# Interface substitutions in an antibody Fv designed against ThiS

The target was the sulfur carrier protein ThiS from Verrucomicrobiota, with the sequence: MSIQLNGKPHPLTAPITLSALLESLGLGGKPVVAELNGQPVLPRNFPSSQIQPGDSLEIITLAAGG

The starting Fv comprised these heavy-chain (HC) and light-chain (LC) variable domains: VH: QVQLQESGPGLVKPSETLSLTCTVSGGSISSGLYLWGWIRQPPGKGLEWIGSIFTVGITHYNPSLKSRVTISVDTSKNQFSLKMNSMTAADTAVYYCARSGHVSISGDPFNKSVYIDYWGQGTLVTVSS VL: QSALTQPPSVSGAPGQRVAISCTGSSALFGDGTLFHWYQQLPRTAPKLLIYGNNKRPSGVPDRFSGSQSGTSASLVITGLQPEDEADYFCQSQLSGSFVQVFGTGTKVTVL

Computed backbone of the complex, before any changes:
């Protein structure tokens, strides 16, 4: 079971929060913008947004400070 | 299918604030991870990026203009806007609104380069007494 | 003011090949940066011509092609047509940011 993450399969067998997914990707604490199933997600909602198998997720790092 | 149309005054007095609005049609400003931005072009000269905003409210500005520029989005009107304070004759230009898409850089799926896939027709703003 | 430098003008006869360079420093843009290109016909808004170094949007003829090497890029027009007479701008972004930089612009003249 998987999600589509930036257009590619990413393993996910159980729901997790967007915050937890970002941590697992090494993006925890980094500024990002995200779209879940075609809907932009406000950063303050990352901890409460559930990611489930079958979801489509787009993530862009905001390359702040560089 | 997406169309962008600038609106606002064509004449601004020195020291006053420019206020422009871009109306988006043929698509929703709330759909996707696009940047909505402003570019200007002094007559007979090159293009200068002013700034861009993600619909969720995160902005990026040209460092040389940042102190006097504000870009905002109004999703209920399907519009975004530019305010630029303290206008001078050097700010006379055609102002374009734009939508930017993104494409991945190298092997990093999260690092994106942005490009402008739709431009408005442009509106001339003259700063003169 | 970060600069992507382009030649001010290039020219060619109909049917010929022209190339437009776009040069930036690795200190500002980083190796592996992507370049995008815009065509501005006289008295019109710019239009996307090439994105991601070498990708053509739908409707752009295949006589337009792009390439990248380090922090430099090239736009090539083969089979030059009179309607290709326009200004051409490259664009990239500063390393580690979303700060967009347009090139200085190149006027293509069809002889």
């Amino acid at each position: 079971m998987s999600i589509q993450l930036n257009g590619k399969p990413h393993p996910l067998t159980a729901p997790i929060t967007l915050s937890a997914l970002l941590e697992s990707l090494g993006l925890g604490g980094k500024p990002v913008v995200a779209e879940l199933n075609g809907q932009p997600v406000l950063p303050r909602n990352f901890p409460s947004s559930q990611i489930q198998p079958g979801d489509s997720l787009e993530i862009i790092t905001l390359a702040a400070g560089g | 299918q997406v169309q962008l149309q600038e609106s606002g005054p064509g004449l601004v007095k020195p020291s006053e604030t420019l206020s422009l609005t871009c109306t988006v049609s043929g698509g929703s400003i709330s759909s996707g991870l696009y940047l909505w931005g402003w570019i200007r072009q002094p007559p007979g000269k090159g293009l200068e990026w002013i700034g861009s905003i993600f619909t969720v409210g995160i902005t990026h500005y040209n460092p040389s203009l940042k102190s006097r520029v504000t870009i905002s989005v109004d999703t209920s009107k399907n519009q975004f806007s530019l305010k630029m304070n303290s206008m001078t004759a050097a700010d006379t230009a055609v102002y374009y609104c734009a939508r930017s898409g993104h494409v991945s850089i190298s092997g990093d799926p999260f690092n994106k380069s942005v490009y402008i896939d739709y431009w408005g027709q442009g509106t001339l703003v003259t700063v003169s007494s | 003011q970060s600069a992507l430098t382009q030649p001010p003008s290039v020219s060619g006869a109909p049917g010929q090949r022209v190339a437009i360079s776009c040069t930036g420093s690795s200190a500002l843009f980083g190796d592996g940066t992507l370049f995008h290109w815009y065509q501005q016909l006289p008295r019109t808004a710019p239009k996307l011509l090439i994105y991601g170094n070498n990708k053509r949007p739908s409707g752009v003829p295949d006589r337009f092609s792009g390439s990248q090497s380090g922090t430099s890029a090239s736009l090539v027009i083969t089979g030059l047509q009179p309607e290709d007479e326009a200004d051409y701008f490259c664009q990239s972004q500063l390393s580690g940011s979303f700060v967009q930089v347009f090139g200085t612009g190149t006027k293509v003249t069809v002889l």

The site centred on the target strand segments Val33 to Glu35 and Glu58 to Thr61, where hydrophobic and acidic side chains lay together. Around them were the target loops Asn37 to Leu42 and Leu62 to Ala64, along with Leu5, Asn6, Leu25 and Leu27. Numbering is sequential along each chain and follows no antibody scheme. All structures and binding effects described here were inferred by computation, and none was measured.

## 1. HC Ile58Arg

Versus the starting design, the HC Ile58Arg variant was predicted to be the weaker binder. The CDR-H2 isoleucine had rested against target Leu62. The arginine could not be placed reliably, but a charged group would plausibly be a poor partner for that leucine.

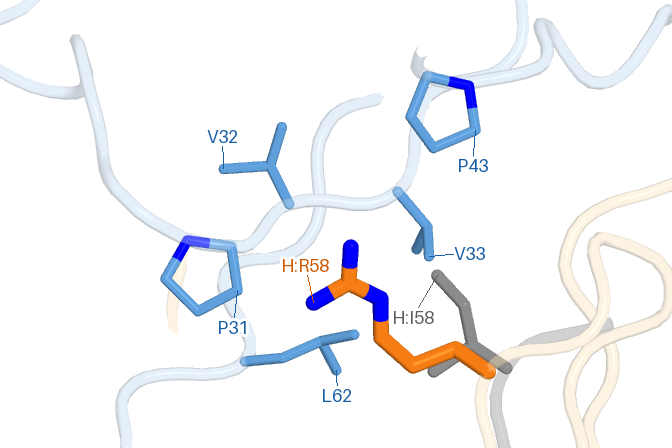
HC Ile58Arg near target Val33, Pro43 and Leu62, with the old side chain in gray, the new in orange and target residues in blue. Here and below, any dashes link polar atoms that lie close in one sampled model; the discussion ignores those that don't recur across predictions.

## 2. HC Ser104Ala and Gly107Ser

HC Ser104Ala and Gly107Ser together made for a far better predicted binder, which became the current lead. Neither CDR-H3 position held a persistent target contact before or after, and HC Phe110 lost its contact with target Leu25, so the contacts did not explain the gain. An effect on loop conformation was possible, but neither substitution was tested alone.

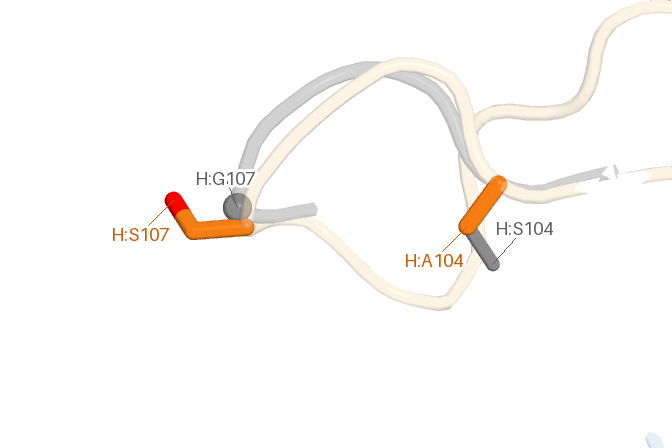
HC Ser104Ala and Gly107Ser, with no target residue near enough to draw.

## 3. HC Ser30Phe, Gly32Leu, Phe110Ile and LC Gly96Tyr

There was reason to expect that HC Ser30Phe, Gly32Leu and Phe110Ile with LC Gly96Tyr made binding much weaker. In the current lead, HC Phe110 lay against target Leu5, Asn6, Leu27 and Ile59, and the HC Gly32 backbone hydrogen-bonded to target Glu35. The other two positions only grazed the target. Loss of the aromatic ring or crowding at the glycine may have mattered, but no dependable structure emerged.

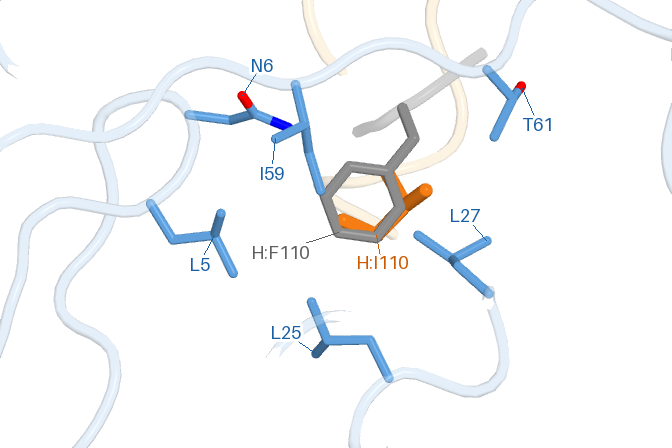
HC Phe110Ile among target Leu5, Asn6, Leu25, Leu27, Ile59 and Thr61.

## 4. HC Ser31Arg

The HC Ser31Arg candidate looked like an improvement in the predictions and was carried forward. The CDR-H1 serine had brushed target Glu35 and Gly38, whereas arginine skimmed Gly38, Gln39 and Pro40. A longer side chain may have followed this target loop better, although such light contacts offered little explanation.

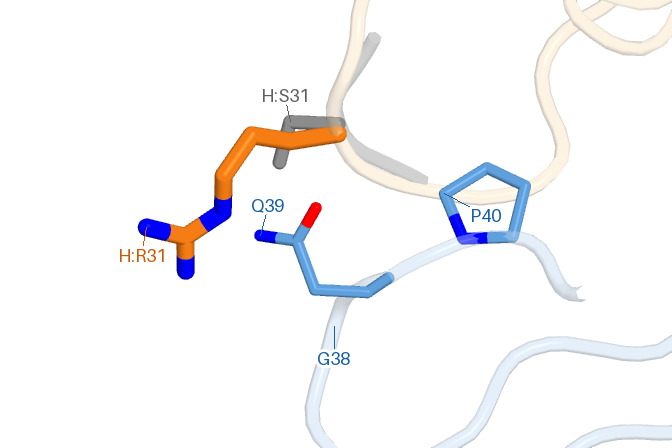
HC Ser31Arg beside target Gly38, Gln39 and Pro40.

## 5. HC Ser30Glu, Gly32Leu, Leu33Phe and Asn111Leu

After HC Ser30Glu, Gly32Leu, Leu33Phe and Asn111Leu, the predicted affinity was far lower. HC Leu32 met target Val33 but lacked the glycine's backbone hydrogen bonds to target Glu35 and Gly38. HC Phe33 kept the leucine's partners, while HC positions 30 and 111 contributed little contact. HC Val56 also parted from target Leu42, and HC Phe110 from target Asn6, suggesting that bulk in CDR-H1 may have disturbed the wider fit.

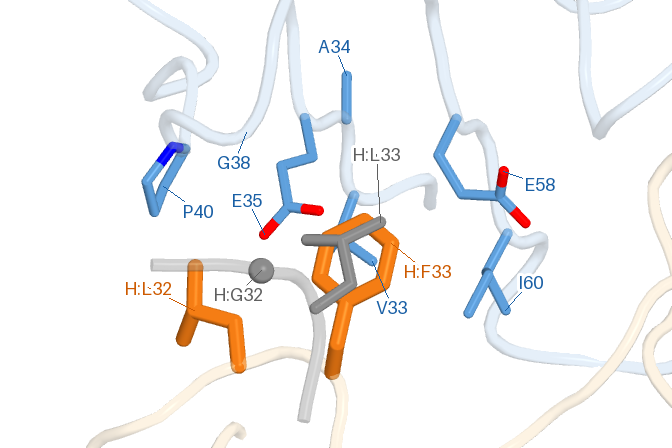
HC Leu33Phe and Gly32Leu near target Val33, Glu35, Gly38 and Ile60.

## 6. LC Phe98Ala

Versus the current lead, LC Phe98Ala was modelled as much the weaker binder. Alanine at this CDR-L3 position still reached target Leu62, but presumably covered less of it than the ring had. HC Ile58 also lost that leucine, and new CDR-H3 contacts with target Thr61, Leu62 and Ala64 evidently did not compensate.

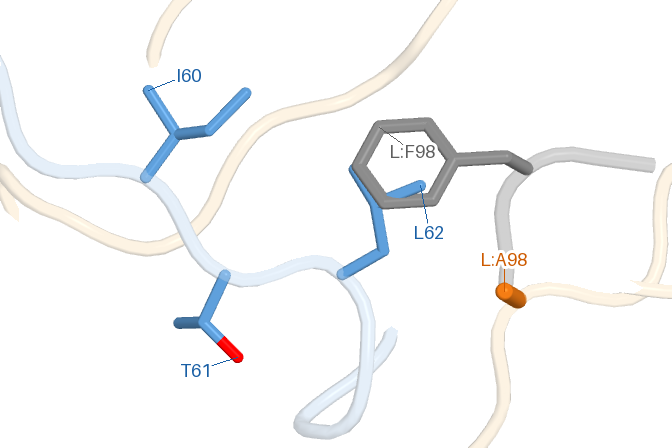
LC Phe98Ala beside target Ile60, Thr61 and Leu62.

## 7. HC Phe110Ser

HC Phe110Ser made for a far worse predicted binder. Serine preserved the main-chain hydrogen bond with the backbone of target Thr61, but gave up the ring's packing against target Leu5, Asn6, Leu25, Leu27 and Ile59. This isolated substitution suggested that backbone pairing was insufficient unless a large side chain also occupied the mostly hydrophobic pocket.

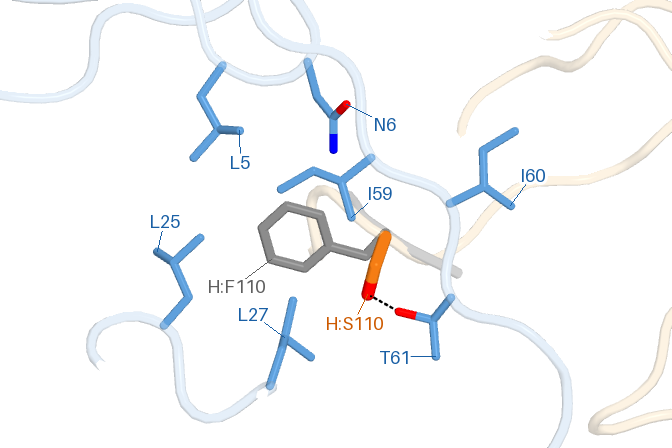
HC Phe110Ser among target Leu5, Asn6, Leu25, Leu27, Ile59 and Thr61.

## 8. LC Phe98Asp

LC Phe98Asp was expected to make binding much weaker. Aspartate scarcely reached target Leu62, against which the phenylalanine had packed, and HC Ile58 moved from that leucine to target Pro43. As with alanine, the likely cost was lost nonpolar surface, here perhaps compounded by a charge beside a hydrophobic residue.

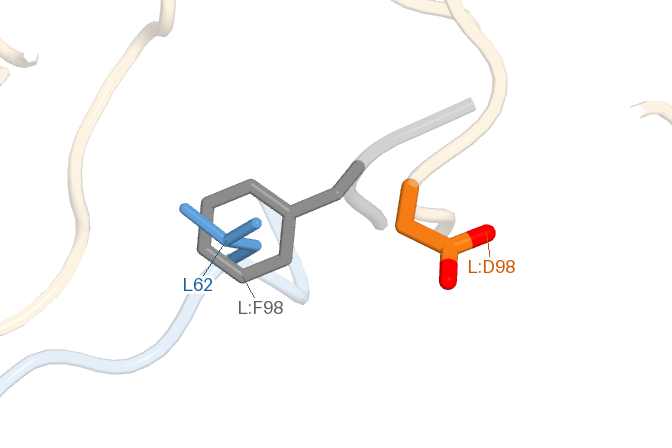
LC Phe98Asp near target Leu62, with the previous binder superimposed on the new pose.

## 9. LC Ser97Thr

The LC Ser97Thr candidate looked about equal to the current lead in the predictions and was not adopted. Neither residue engaged the target consistently, so an added methyl group at this CDR-L3 position probably had little to act on.

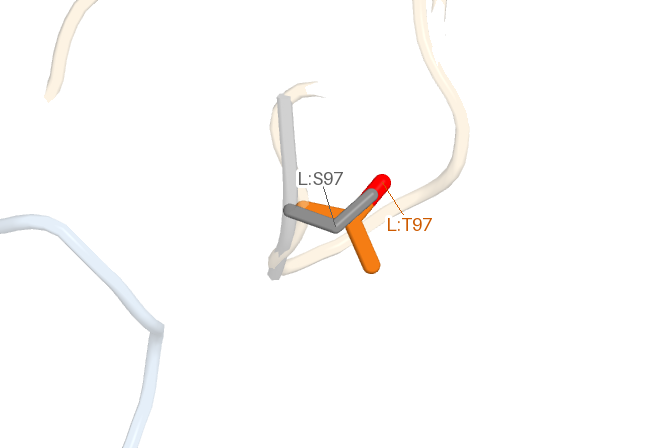
LC Ser97Thr, with no target residue close enough to appear.

## 10. HC Arg31Gly

After HC Arg31Gly, the computed affinity was lower. Arginine's glancing contacts with target Gly38, Gln39 and Pro40 gave way to similarly faint ones with Glu35, Gly38 and Pro40. Arginine had thus outperformed both serine and glycine, consistent with a benefit from reach, though the contacts did not establish why.

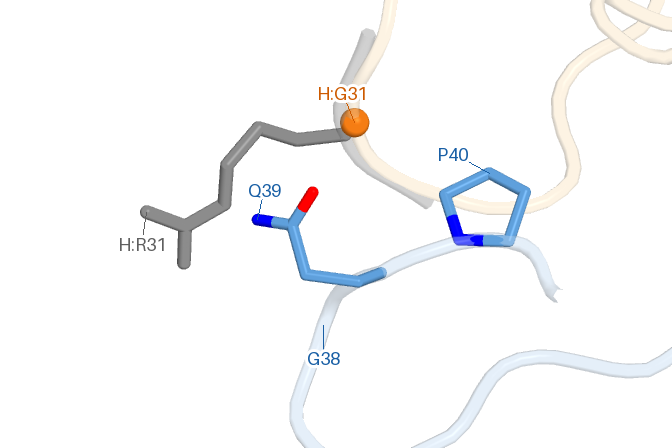
HC Arg31Gly beside target Gly38, Gln39 and Pro40.

## 11. HC Phe54Leu, Val56Ala, Ile58Pro and LC Phe98Val

Versus the current lead, the variant combining HC Phe54Leu, Val56Ala and Ile58Pro with LC Phe98Val was predicted to bind far more weakly. The original residues had collectively covered target Val33, Leu42 and Leu62. The new complex was too uncertain to interpret, but smaller side chains probably thinned this hydrophobic layer, and proline may have distorted CDR-H2.

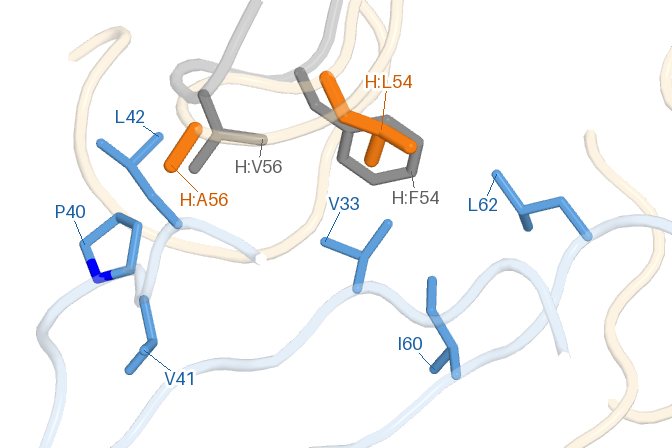
HC Val56Ala and Phe54Leu near target Val33, Leu42, Ile60 and Leu62.

## 12. HC Lys112Thr

HC Lys112Thr made for a much poorer binder in the model. The CDR-H3 lysine had formed a salt bridge with target Glu58 while lying against Ile60, and threonine retained only the packing. The hydrogen bond between HC Gly32 and target Gly38 also disappeared. New contacts elsewhere with target Gly38 and Gly65 did not offset these losses, suggesting that the charge pair mattered.

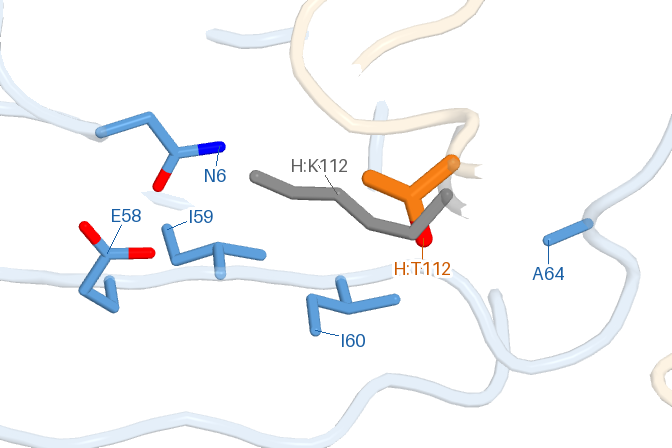
HC Lys112Thr near target Glu58, Ile59 and Ile60.

## 13. HC Gly32Arg, Leu33Ile, Lys112Tyr and LC Thr33Val

There was reason to expect much weaker binding from HC Gly32Arg, Leu33Ile and Lys112Tyr with LC Thr33Val. The Fv shifted on the target, and both the glycine's hydrogen bonds and the lysine's salt bridge were lost. HC Ile33 lacked the leucine's contacts with target Ala34 and Glu58, while LC position 33 stayed outside the interface. New polar contacts, including a salt bridge from HC Arg31 to target Glu35, were apparently inadequate replacements.

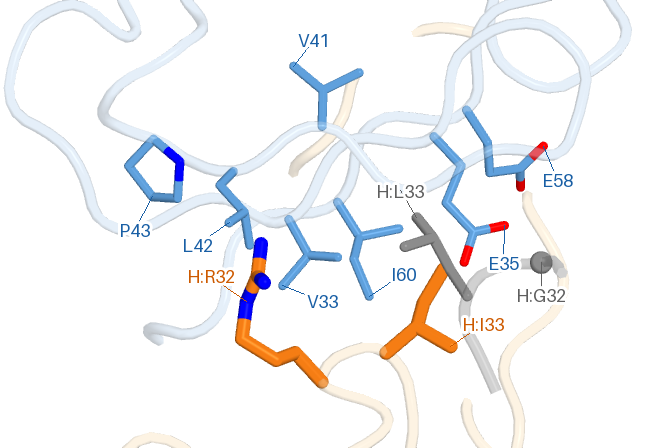
HC Leu33Ile and Gly32Arg near target Val33, Glu35, Glu58 and Ile60.

## 14. HC Ser30Thr and Lys112Asn

The candidate carrying HC Ser30Thr and Lys112Asn looked like a large step backward in the predictions. HC position 30 remained peripheral. The asparagine still met target Ile60 but formed no salt bridge with Glu58, and HC Gly32 again lost its bond to target Gly38. The resemblance to HC Lys112Thr made removal of the lysine the likelier cause.

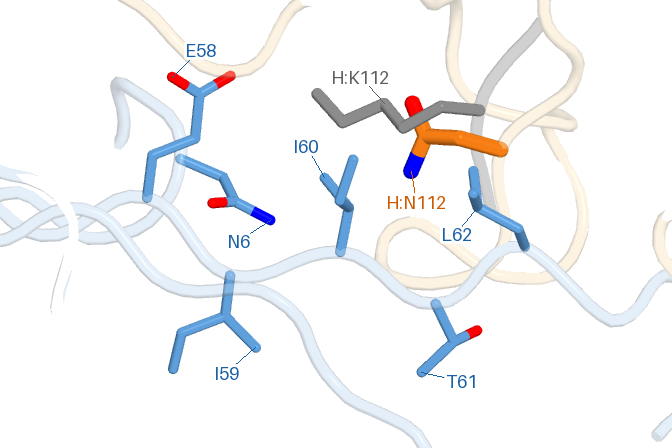
HC Lys112Asn near target Glu58, Ile60 and Thr61.

## 15. HC Phe110Trp and LC Phe98Gln

After HC Phe110Trp and LC Phe98Gln, the predicted affinity was much lower. Tryptophan retained the pocket contacts and the backbone pairing with target Thr61. Glutamine, however, left target Leu62 and only brushed Thr61 and Ala63. This matched the earlier losses at LC position 98, although a cost from the larger tryptophan ring could not be excluded.

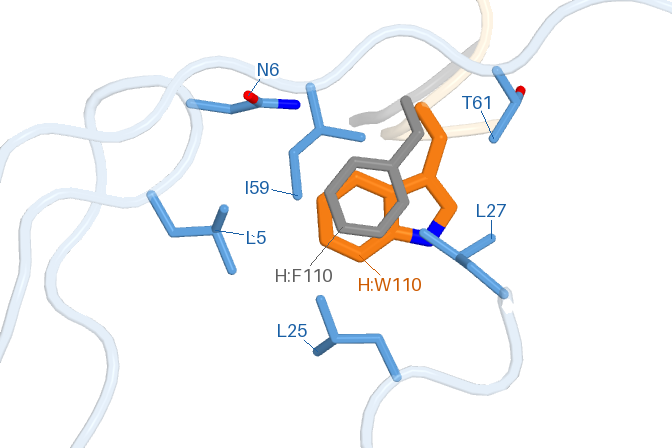
HC Phe110Trp among target Leu5, Asn6, Leu25, Leu27, Ile59 and Thr61.

## 16. HC Thr55Val, His60Phe and LC Asn54Ser, Ser97Thr

Versus the current lead, the variant with HC Thr55Val and His60Phe plus LC Asn54Ser and Ser97Thr was predicted to be the stronger binder, and all four substitutions were kept. In CDR-H2, HC Val55 packed against target Pro40, whereas threonine had made no lasting contact, and HC Leu33 also gained that proline. HC position 60 still only grazed target Leu62, and neither LC position engaged the target. Exchanging a hydroxyl for a methyl beside the proline ring was a plausible source of the gain, but was not tested separately.

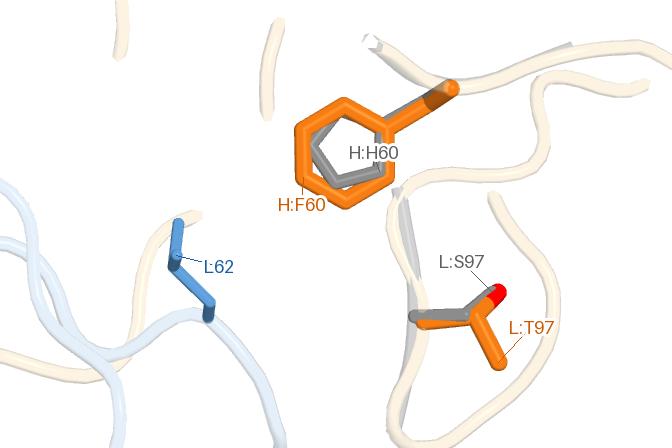
HC His60Phe and LC Ser97Thr, shown with target Leu62.

## 17. HC Gly32Gln, Leu33Asp, Phe60Tyr and LC Phe98Leu

HC Gly32Gln, Leu33Asp and Phe60Tyr with LC Phe98Leu made for a far worse predicted binder, whose orientation on the target was unresolved. HC Leu33 had sat among target Val33, Ala34, Glu35, Pro40, Glu58 and Ile60, where aspartate would probably sacrifice packing and be repelled by the glutamates. Replacing the hydrogen-bonded HC Gly32 and the ring of LC Phe98 may have added to the loss.

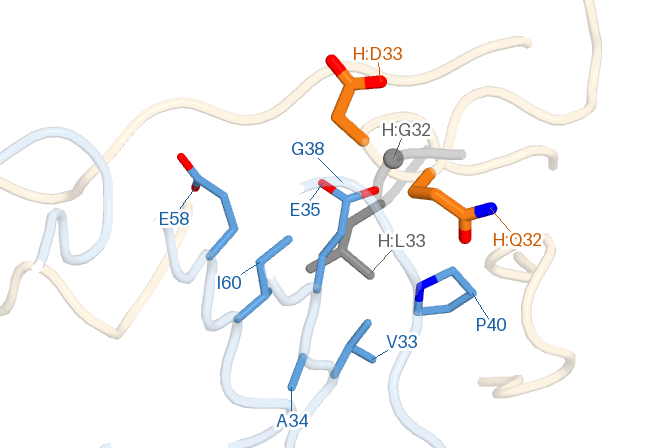
HC Leu33Asp and Gly32Gln near target Val33, Glu35, Gly38, Glu58 and Ile60.

## 18. HC Leu33Ile, Phe54Trp, Val56Tyr and Pro109Arg

HC Leu33Ile, Phe54Trp, Val56Tyr and Pro109Arg were expected to weaken binding greatly. Alongside HC Leu33 on the target strands, HC Phe54 had contacted target Val33, Ile60 and Leu62, HC Val56 had met target Pro40 and Leu42, and the HC Pro109 backbone had bonded to target Asn6. Larger or differently branched residues may have overcrowded these surfaces, but no trustworthy structure was available to show it.

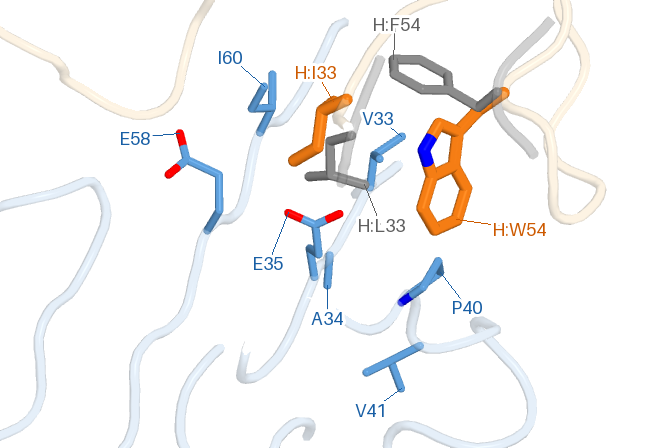
HC Leu33Ile and Phe54Trp near target Val33, Glu35, Pro40 and Ile60.

## The resulting design and the preferences of ThiS

Candidate 16 was the best overall, with a confidently modelled interface and far better predicted binding than the starting Fv. It carried HC Ser31Arg, Thr55Val, His60Phe, Ser104Ala and Gly107Ser, together with LC Asn54Ser and Ser97Thr.

Its sequence was: VH: QVQLQESGPGLVKPSETLSLTCTVSGGSISRGLYLWGWIRQPPGKGLEWIGSIFVVGITFYNPSLKSRVTISVDTSKNQFSLKMNSMTAADTAVYYCARSGHVAISSDPFNKSVYIDYWGQGTLVTVSS VL: QSALTQPPSVSGAPGQRVAISCTGSSALFGDGTLFHWYQQLPRTAPKLLIYGNSKRPSGVPDRFSGSQSGTSASLVITGLQPEDEADYFCQSQLSGTFVQVFGTGTKVTVL

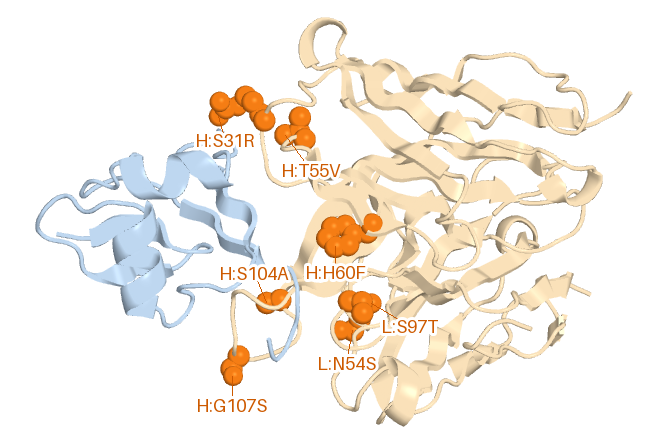
The final complex, with the target in pale blue, the binder in pale orange and side chains that differ from the start as orange spheres.

The predictions favored broad hydrophobic coverage of the target strands. HC Phe110 supplied a ring for the pocket around target Leu5, Leu27 and Ile59, while HC Leu33 spanned target Val33 and Ile60. The aromatic HC Phe54 and LC Phe98 joined the aliphatic HC Ile58 around target Leu62, and valines at HC positions 55 and 56 covered the target loop at Pro40 and Leu42. The favored polar features were lysine at HC position 112, paired with target Glu58, and glycine at HC position 32, whose backbone bonded to target Glu35 and Gly38.

The predictions disfavored small or polar replacements for HC Phe110 and LC Phe98, charges beside target Leu62, and removal of the lysine. Candidates that enlarged HC Gly32 or replaced HC Leu33 also fared poorly, although always with other substitutions present. The favored course was to preserve this core and vary positions that initially made little or no contact, as with arginine at HC position 31.